Client: My target is a GUN4-like domain-containing protein: MIEDIKYSAFDEQAVKDILRKCWSLESSSSWTEENPASGQCNVTALVVQDNFGGEILKTLVNETWHFYNFIRGKRYDLTVDQFKVPPNYDDFPANREEAFTGINRTQYAYLSSRFDREYSQR

The starting binder is a nanobody: QVQLVESGGGLVQAGGSLRLSCAASGFTTSTYRVNWFRRAPGKEREFVAAIFPEGDITFYTDSVQGRFTISRDHAKNTVSLQMNSLRPEDTAVYYCAARDLAIPGAGRYWGQGTRVTVSA

Modelled complex:
């Protein structure tokens, strides 16, 4: 009946590995085989928050907002590999509405559905 | 208490149609993503379709695209899966599952499943 990702341990590497399989042109128009995390920060922050809770934070990177996750007292930027040099993290508070700015709901739904498919629940 | 109950399964000949229903009680589905999954004999559970709360955006696995339609009836608090042009490989137990997207990190609720058998 009930299930379970709620409050489960967050395994950053396992989640990153799954996300790399899930990211595509359907979740961001910037996707490439060489940089699969490119343009994925909004949709990724939303999907990770759905599954693992926590807050969404933001910082400026080249005059564009970059979104990431804060889960149980620790920062996680699951799309950091899109950058050659890691950002300077200002850790400004953000919310879901801000993260949806600049993406459409179909991109989010695609990534959410692919993540469900790939991420084991057991 | 939150519950999901699937219905509408049965035996049907290839090329036929069935309509599955997932009735929710103890909550409204307005903020929930609702999925259909299926498990064929000897196989892992696989994703079939999803309907999202805002805008009722839908997503389907490739093998059912164009044949299955997921829809939501807010008044009846149900989600349905219309299955057309059924094939023997669609034979499985079908489960609905729901997660409240308004609650970050919310768990997923599962129904007990409804059996679909498609004969050649």
């Amino acid at each position: 009946m009930i299930e379970d990702i709620k409050y489960s341990a967050f395994d950053e590497q396992a989640v990153k590995d799954i996300l790399r399989k899930c990211w595509s042109l359907e979740s961001s128009s910037s996707w490439t085989e060489e940089n699969p995390a490119s343009g994925q920060c909004n949709v990724t922050a939303l999907v990770v928050q759905d599954n693992f809770g926590g807050e969404i934070l933001k910082t400026l990177v080249n005059e564009t907002w970059h979104f990431y996750n804060f889960i149980r007292g620790k920062r996680y930027d699951l799309t950091v590999d899109q950058f050659k040099v890691p950002p300077n993290y200002d850790d400004f508070p953000a919310n879901r509405e801000e993260a949806f700015t600049g993406i459409n709901r179909t991109q989010y739904a695609y990534l959410s559905s692919r993540f469900d498919r790939e991420y084991s629940q057991r | 208490q939150v519950q999901l109950v699937e219905s509408g399964g049965g035996l049907v000949q290839a090329g036929g149609s069935l309509r599955l229903s997932c009735a929710a009680s103890g909550f409204t589905t307005s903020t929930y993503r609702v999925n259909w999954f299926r498990r064929a004999p000897g196989k892992e559970r696989e994703f079939v379709a999803a309907i999202f709360p805002e805008g009722d955006i839908t997503f389907y696995t490739d093998s059912v695209q164009g044949r299955f339609t997921i829809s939501r009836d807010h008044a009846k608090n149900t989600v349905s899966l219309q299955m057309n042009s059924l094939r023997p490989e669609d034979t499985a137990v079908y489960y609905c599952a729901a997660r409240d997207l308004a609650i970050p990190g919310a768990g997923r609720y599962w129904g007990q499943g409804t059996r679909v058998t498609v004969s050649a």

Where do they meet?

Consultant: Mostly on the target's helices. I number each chain sequentially, without an antibody scheme. Target Asp116 pairs with the binder's Arg33 and Asn35 in CDR1 and Arg108 in CDR3. CDR2 covers the target from Arg105 to Ser113, while CDR3 also reaches target Gln49, Asp50 and the N-terminus. All structures and binding effects here come from computation, not measurement.

Client: Step one changes CDR2: Ala50 to Phe and Glu54 to Thr. Ala50 grazes target Ser113, and Glu54 forms a salt bridge with target Arg105. Rate the pair: helps, hurts, or neutral?

Consultant: Hurts badly, by prediction. No reliable binding arrangement emerges, so the start remains the current lead. A phenyl ring may not fit where a methyl sits, or the lost salt bridge may matter.

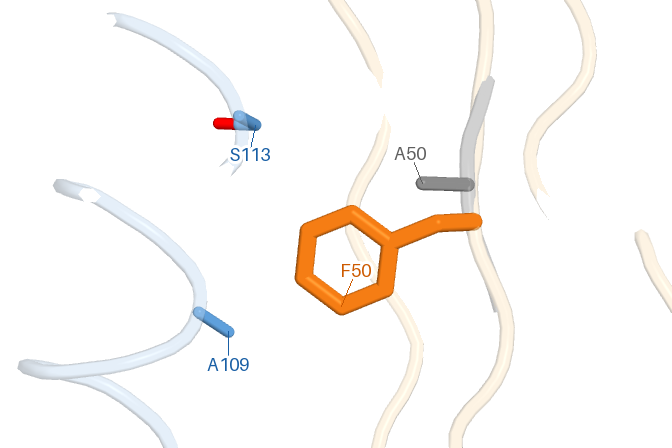
Binder Ala50 to Phe near target Ala109 and Ser113, with the old side chain gray, the new one orange and target residues blue. Throughout, dashed lines are the polar contacts of just the one model drawn; the discussion ignores those that don't recur across predictions.

Client: Also in CDR2, Gly55 has no stable contact and Phe59 rests on target Tyr110 and Ser113. Does Gly55 to Glu with Phe59 to Trp compromise binding?

Consultant: No, it's a predicted improvement, and both carry forward. Glu55 also has no stable partner, and Trp59 covers the same two residues, so the contacts don't explain the gain.

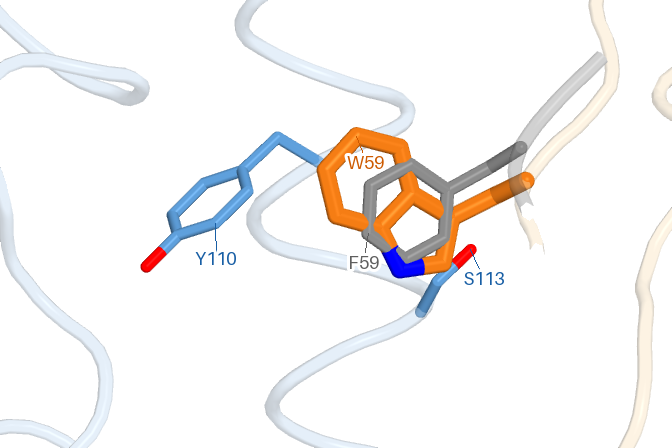
Binder Phe59 to Trp beside target Tyr110 and Ser113.

Client: Ala106 in CDR3 just brushes target Asp50. Is binding gained or reduced with Ala106 to Gly?

Consultant: Reduced, and sharply, in the prediction. Gly106 only skims target Ile5, Lys6 and Asp50. Glycine allows more backbone motion, so the alanine may help hold the loop's shape.

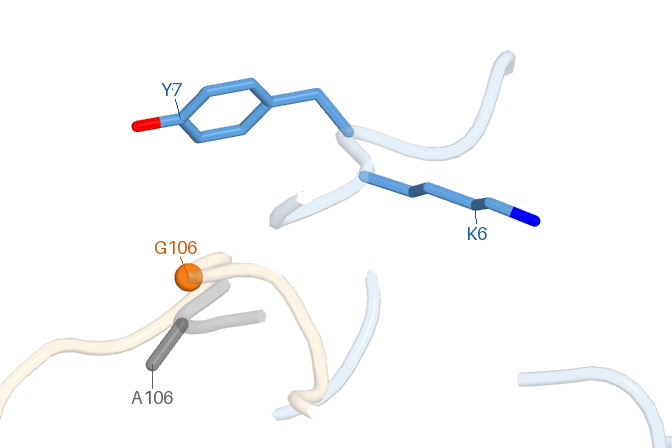
Binder Ala106 to Gly with target Lys6 and Tyr7.

Client: Binder Asn35 hydrogen-bonds to target Asp116, and Trp59 lies against target Tyr110 and Ser113. Can I order Asn35 to Tyr with Trp59 to Asn without worrying about losing binding?

Consultant: No, binding likely drops steeply, and the model finds no convincing complex. Tyrosine may crowd target Asp116, while asparagine offers the helix much less nonpolar surface. Either could be responsible.

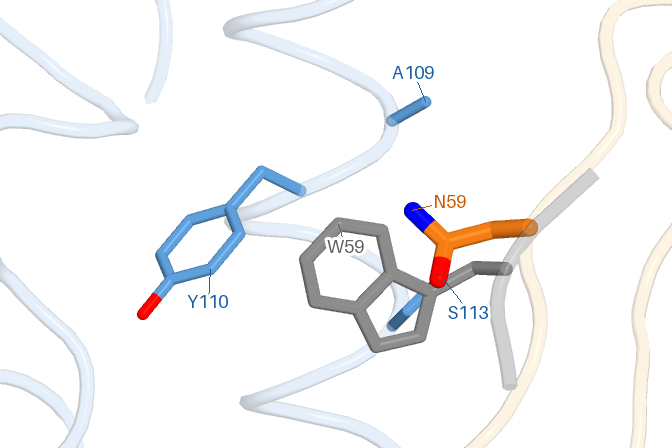
Binder Trp59 to Asn with target Ala109, Tyr110 and Ser113.

Client: In CDR3, Gly105 makes backbone-to-backbone hydrogen bonds with target Gln49 and Asp50, and Gly107 grazes target Ile2 and Glu3. What's the likely effect of Gly105 to Asp with Gly107 to Pro?

Consultant: Likely a loss in binding. The binder docks differently: Asp105 bonds to the backbone of target Glu97, close to that residue's own negative charge, and Pro107 has no lasting contact. Both mutations restrict the backbone, which may disfavor the earlier loop shape.

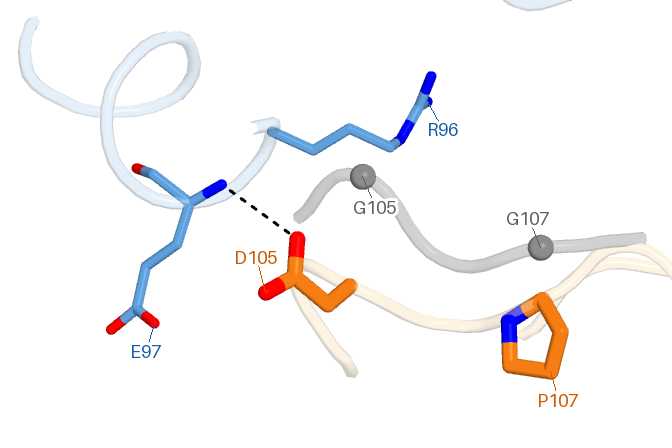
Binder Gly105 to Asp and Gly107 to Pro near target Arg96 and Glu97, with the old binder laid onto the new pose.

Client: Consider Trp59 to Phe with Arg99 to Lys. Trp59 covers target Tyr110 and Ser113; Arg99, in CDR3, hydrogen-bonds to target Asn51. Does this raise, lower, or preserve binding?

Consultant: Raises it, as modelled, and both join Glu55 in the current lead. Phe59 contacts target Ala109, Tyr110 and Ser113, while Lys99 lies against target Asp50 and bonds to its backbone. Nearby packing shifts too, with binder Ile57 reaching target Ala109. The smaller side chains may settle more easily, but neither can take sole credit.

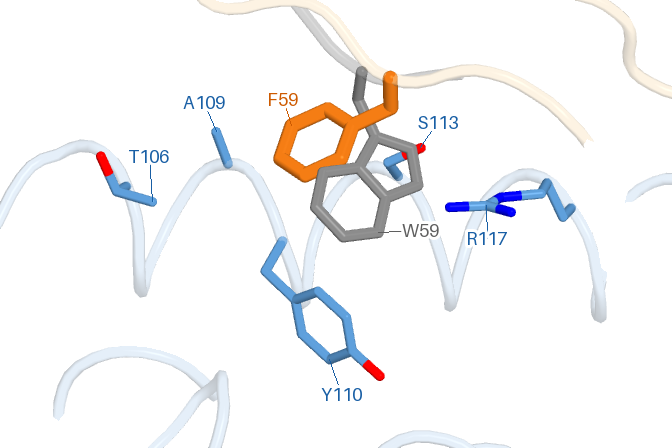
Binder Trp59 to Phe with target Ala109, Tyr110, Ser113 and their neighbors.

Client: Now Lys99 to Tyr with Arg108 to Trp. Lys99 holds target Asp50, and Arg108 has a salt bridge to target Asp116. How do you rate that step?

Consultant: It's predicted to hurt severely, leaving no dependable placement for the binder. Two flexible positive side chains facing acidic residues become bulky neutral rings, probably spoiling both charge pairing and fit.

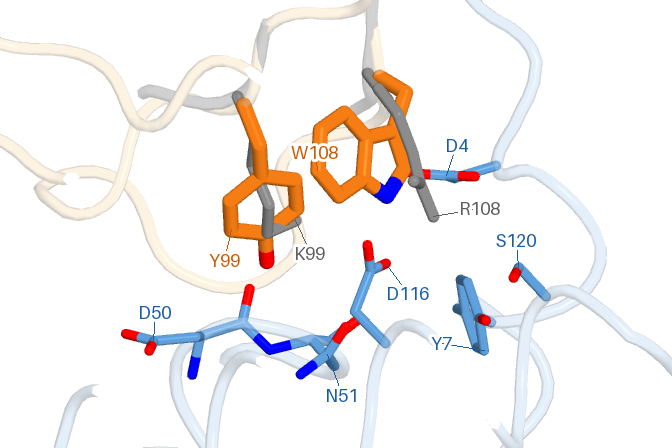
Binder Arg108 to Trp and Lys99 to Tyr, laid onto the earlier pose, near target Asp50, Asn51 and Asp116.

Client: Binder Arg33 hydrogen-bonds to target Ser112 and leans on target Asp116, forming a salt bridge. Does Arg33 to Lys compromise binding relative to the current lead?

Consultant: No, computed binding improves, and Lys33 is kept. It preserves the hydrogen bond and salt bridge. The binder's framework Phe47 gains contact with target Ser113 and Asp116, and binder Phe52 trades target Ser113 for Tyr108, though Lys99 lets go of target Asp50. Lysine's smaller tip may supply the charge while letting neighbors approach.

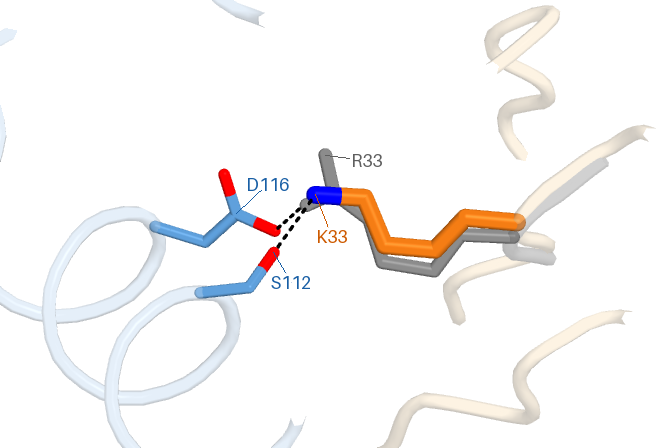
Binder Arg33 to Lys with target Ser112 and Asp116.

Client: Binder Asn35 bonds to target Asp116, and Gly105 to the backbone of target Gln49 and Asp50. Is binding gained or reduced with Asn35 to Lys plus Gly105 to Ser?

Consultant: Greatly reduced, the prediction says, with no trustworthy bound structure. Lysine's charge suits an aspartate, but it may be too long here, and serine may disturb the close backbone pairing.

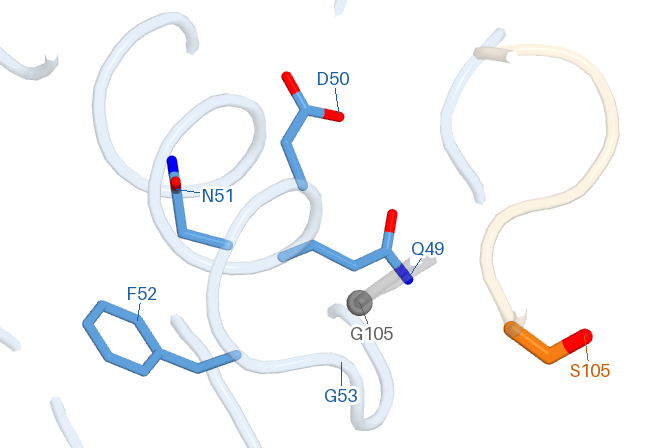
Binder Gly105 to Ser, laid onto the earlier pose, beside target Gln49 through Gly53.

Client: In CDR3, Pro104 sits against target Gln49, while Arg108 bridges to target Asp116 and pairs backbones with target Glu3. Can I safely order Pro104 to Tyr with Arg108 to Lys?

Consultant: No, binding likely falls a long way. Tyr104 touches target Gln49 and Arg96, and Lys108 keeps the salt bridge but loses the backbone bond. Binder Phe47 also leaves target Asp116. Proline's rigidity or arginine's reach may be what is missing.

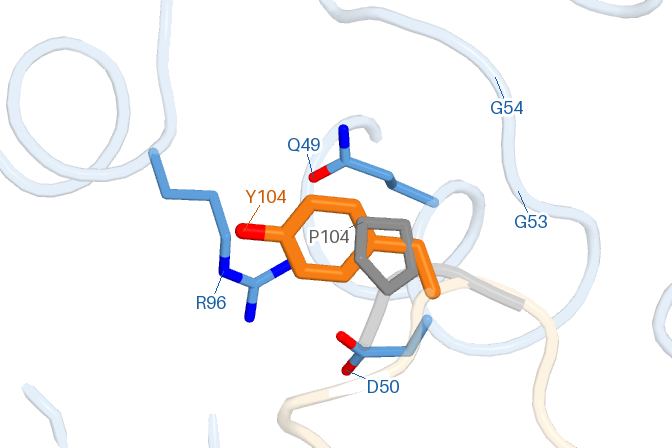
Binder Pro104 to Tyr with target Gln49, Arg96 and nearby residues.

Client: Leu101 in CDR3 rests against target Asp50. What's the likely effect of Leu101 to Lys?

Consultant: Likely a large loss, and the modelled binder finds no settled position. A nearby aspartate doesn't guarantee that lysine fits. Leucine's branched nonpolar shape may matter, and target Arg96 could repel the added charge.

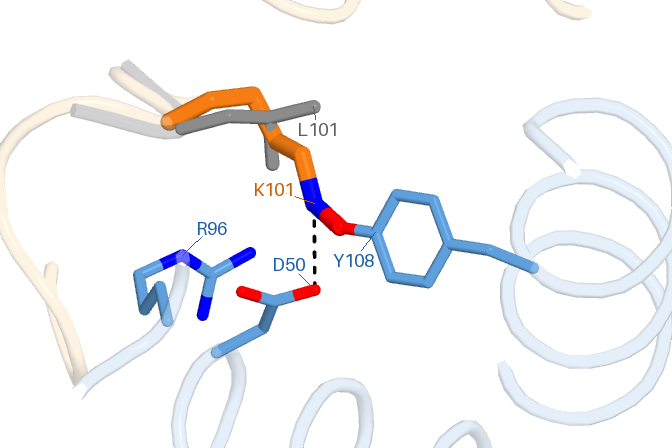
Binder Leu101 to Lys with target Asp50, Arg96 and Tyr108.

Client: Consider Arg108 to Leu alone, replacing the partner of target Glu3 and Asp116. Does it raise, lower, or preserve binding?

Consultant: Lowers it greatly, as computed. Leu108 makes neither bond and merely brushes target Ile2 and Asp4, while binder Phe47 loses target Ser113 and Asp116. This single mutation suggests the position needs a polar group that reaches the aspartate.

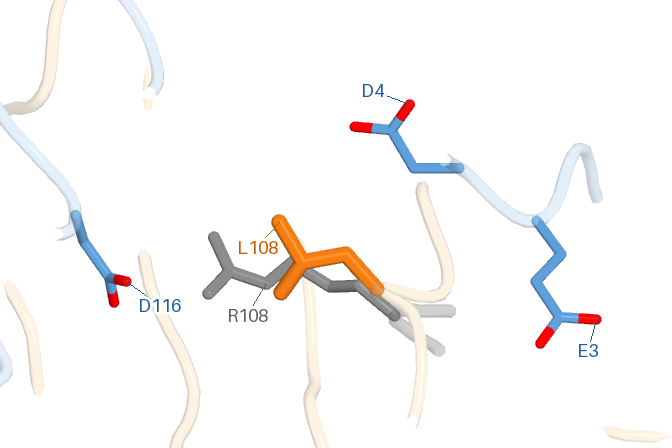
Binder Arg108 to Leu with target Glu3, Asp4 and Asp116.

Client: Beside Arg108 and its bonds to target Glu3 and Asp116, binder Tyr109 touches target Ile2. Rate Arg108 to His with Tyr109 to Ile: helps, hurts, or neutral?

Consultant: Hurts heavily, in the model. His108 lies against target Ile5 with no salt bridge, and Ile109 has no consistent partner. Histidine is shorter and mostly uncharged, so it probably replaces arginine poorly, though losing the tyrosine may contribute.

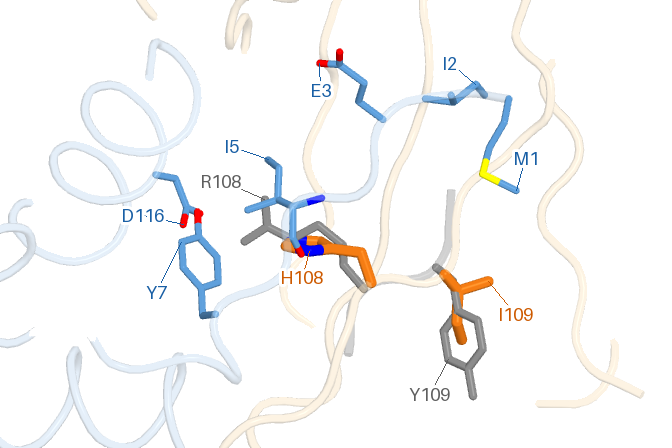
Binder Arg108 to His and Tyr109 to Ile near target Ile2, Glu3, Ile5 and Asp116.

Client: Starting from those same Glu3 and Asp116 bonds to the target, does Arg108 to Tyr compromise binding?

Consultant: Yes, it's expected to, though less than leucine does. Tyr108 on the binder hydrogen-bonds to target Asp116 but lacks the backbone bond. Its neutral hydroxyl plausibly recovers only part of what the salt bridge provides.

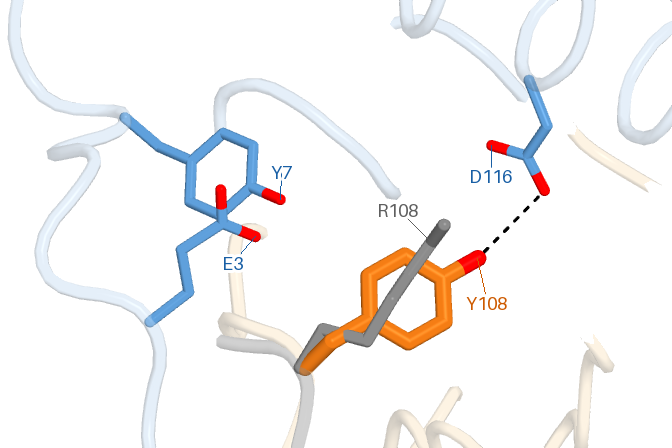
Binder Arg108 to Tyr with target Glu3, Tyr7 and Asp116.

Client: Binder Lys33 and Arg108 both bridge to target Asp116, and Lys33 also bonds to target Ser112. Is binding gained or reduced with Lys33 to Val plus Arg108 to Trp?

Consultant: Predicted binding is much reduced. The binder shifts, Val33 makes no stable contact, and Trp108 simply leans on target Asp116. Binder Asn35 and Phe47 lose that aspartate too. Removing both positive partners probably leaves its charge poorly compensated.

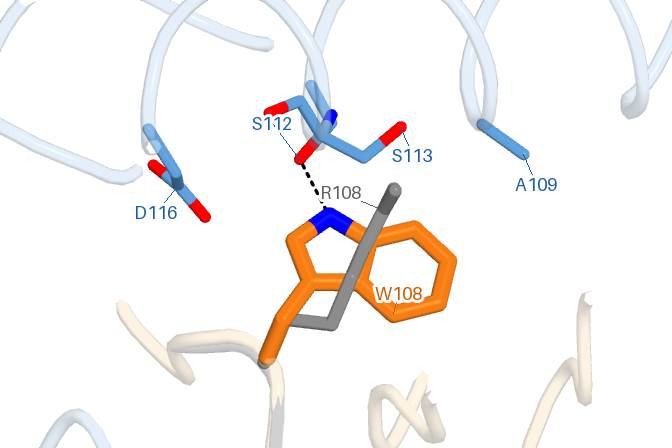
Binder Arg108 to Trp near target Ser112, Ser113 and Asp116, with the old binder laid onto the new pose.

Client: In CDR2, Phe52 covers target Tyr108, Ala109 and Ser112, and Phe59 covers target Ala109, Tyr110 and Ser113. Can I order Phe52 to Val with Phe59 to Trp without losing binding?

Consultant: Yes, binding is predicted to hold about steady, though the current lead stays. Val52 gives up target Ser112, while Trp59 leaves target Ala109 and extends to Arg114 and Arg117. Binder Glu55 and Ile57 pick up target Arg105 and Thr106, respectively. Gains and losses in packing may cancel.

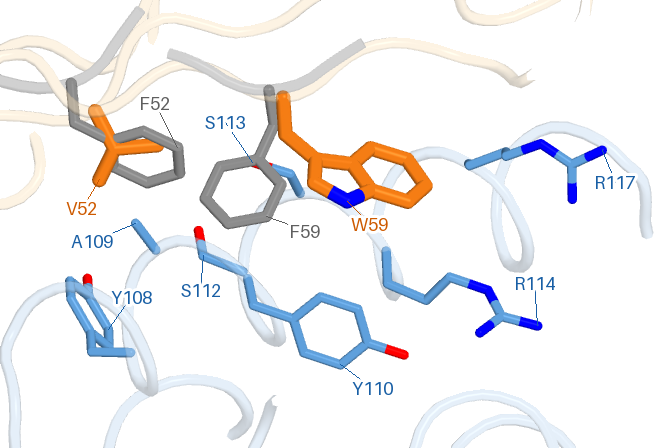
Binder Phe59 to Trp and Phe52 to Val along the target helix from Tyr108 to Arg117.

Client: Binder Glu54 has its salt bridge to target Arg105, and Phe59 sits on target Ala109, Tyr110 and Ser113. What's the likely effect of Glu54 to Gln with Phe59 to Ile?

Consultant: Likely a gain in binding, and both enter the current lead. Gln54 hydrogen-bonds to target Arg105, and Ile59 covers the same three residues. Binder Ile57 adds target Thr106, while Phe47 loses target Asp116. Apparently neither the charge nor the aromatic ring is essential, but which mutation helps is unresolved.

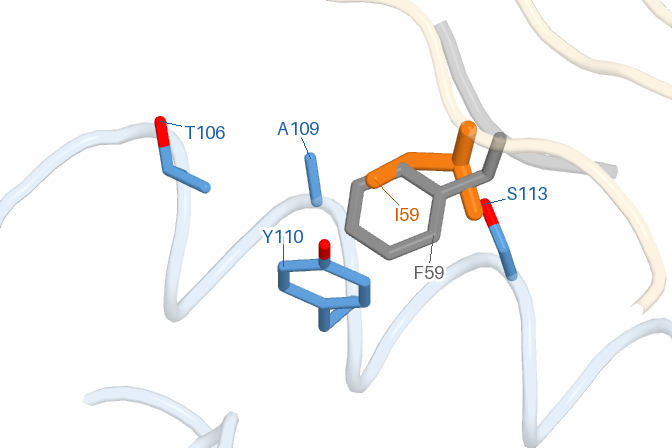
Binder Phe59 to Ile with target Thr106, Ala109, Tyr110 and Ser113.

Client: Consider Leu101 to Asp with Tyr109 to Arg. Leu101 contacts target Asp50, and Tyr109 contacts target Ile2 and Asp4. Does this raise, lower, or preserve binding?

Consultant: Lowers it steeply, by prediction. Asp101 hydrogen-bonds to target Tyr108 but sits near the like charge of target Asp50, and Arg109 scarcely reaches target Ile2. Repulsion and lost packing probably outweigh the new bond.

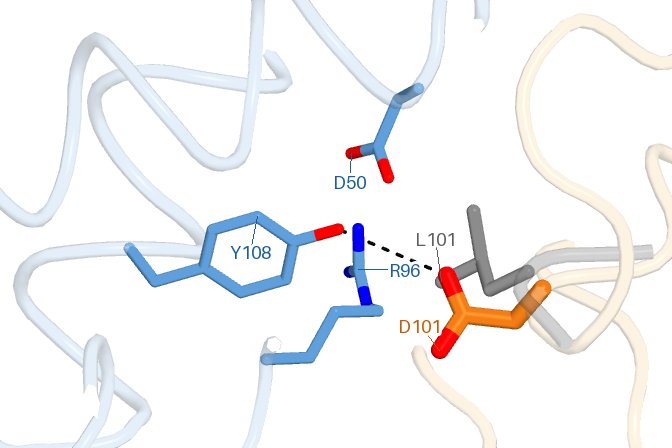
Binder Leu101 to Asp with target Asp50, Arg96 and Tyr108.

Client: Which design ranks best overall?

Consultant: The one carrying Arg33 to Lys, Glu54 to Gln, Gly55 to Glu, Phe59 to Ile and Arg99 to Lys. Its predicted binding is far better than the start's, and its interface is modelled with confidence.

Its sequence is: QVQLVESGGGLVQAGGSLRLSCAASGFTTSTYKVNWFRRAPGKEREFVAAIFPQEDITIYTDSVQGRFTISRDHAKNTVSLQMNSLRPEDTAVYYCAAKDLAIPGAGRYWGQGTRVTVSA

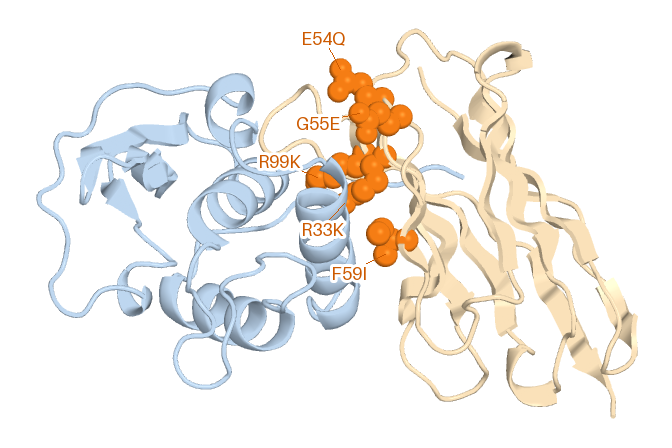
The whole final complex, with the target pale blue, the binder pale orange and side chains that differ from the start as orange spheres.

Client: So what does this target want from a binder?

Consultant: The predictions favor surrounding target Asp116 with positive and polar groups: binder Lys33, Asn35 and Arg108. The exact side chain matters, since lysine beats arginine at 33, whereas every variant replacing Arg108 falls behind. In the best design, that arginine also bonds to target Gln121 and the Ile5 backbone.

Along the target helix from Arg105 to Arg117, they favor nonpolar packing from binder Phe47, Phe52, Ile57 and Ile59, with a hydrogen-bonding residue at 54. Binder position 59 accepts several hydrophobic shapes.

In CDR3, they favor Lys99 and Leu101 against target Asp50, Tyr109 against the target's N-terminus, and an intact Pro104, Gly105, Ala106 and Gly107 stretch, where Gly105 pairs with the target backbone. They argue against charge at binder 101, glycine at 106 and removing the positive partners of target Asp116. Larger residues at binder 35, 50 and 105 also look risky, though that evidence comes only from paired mutations.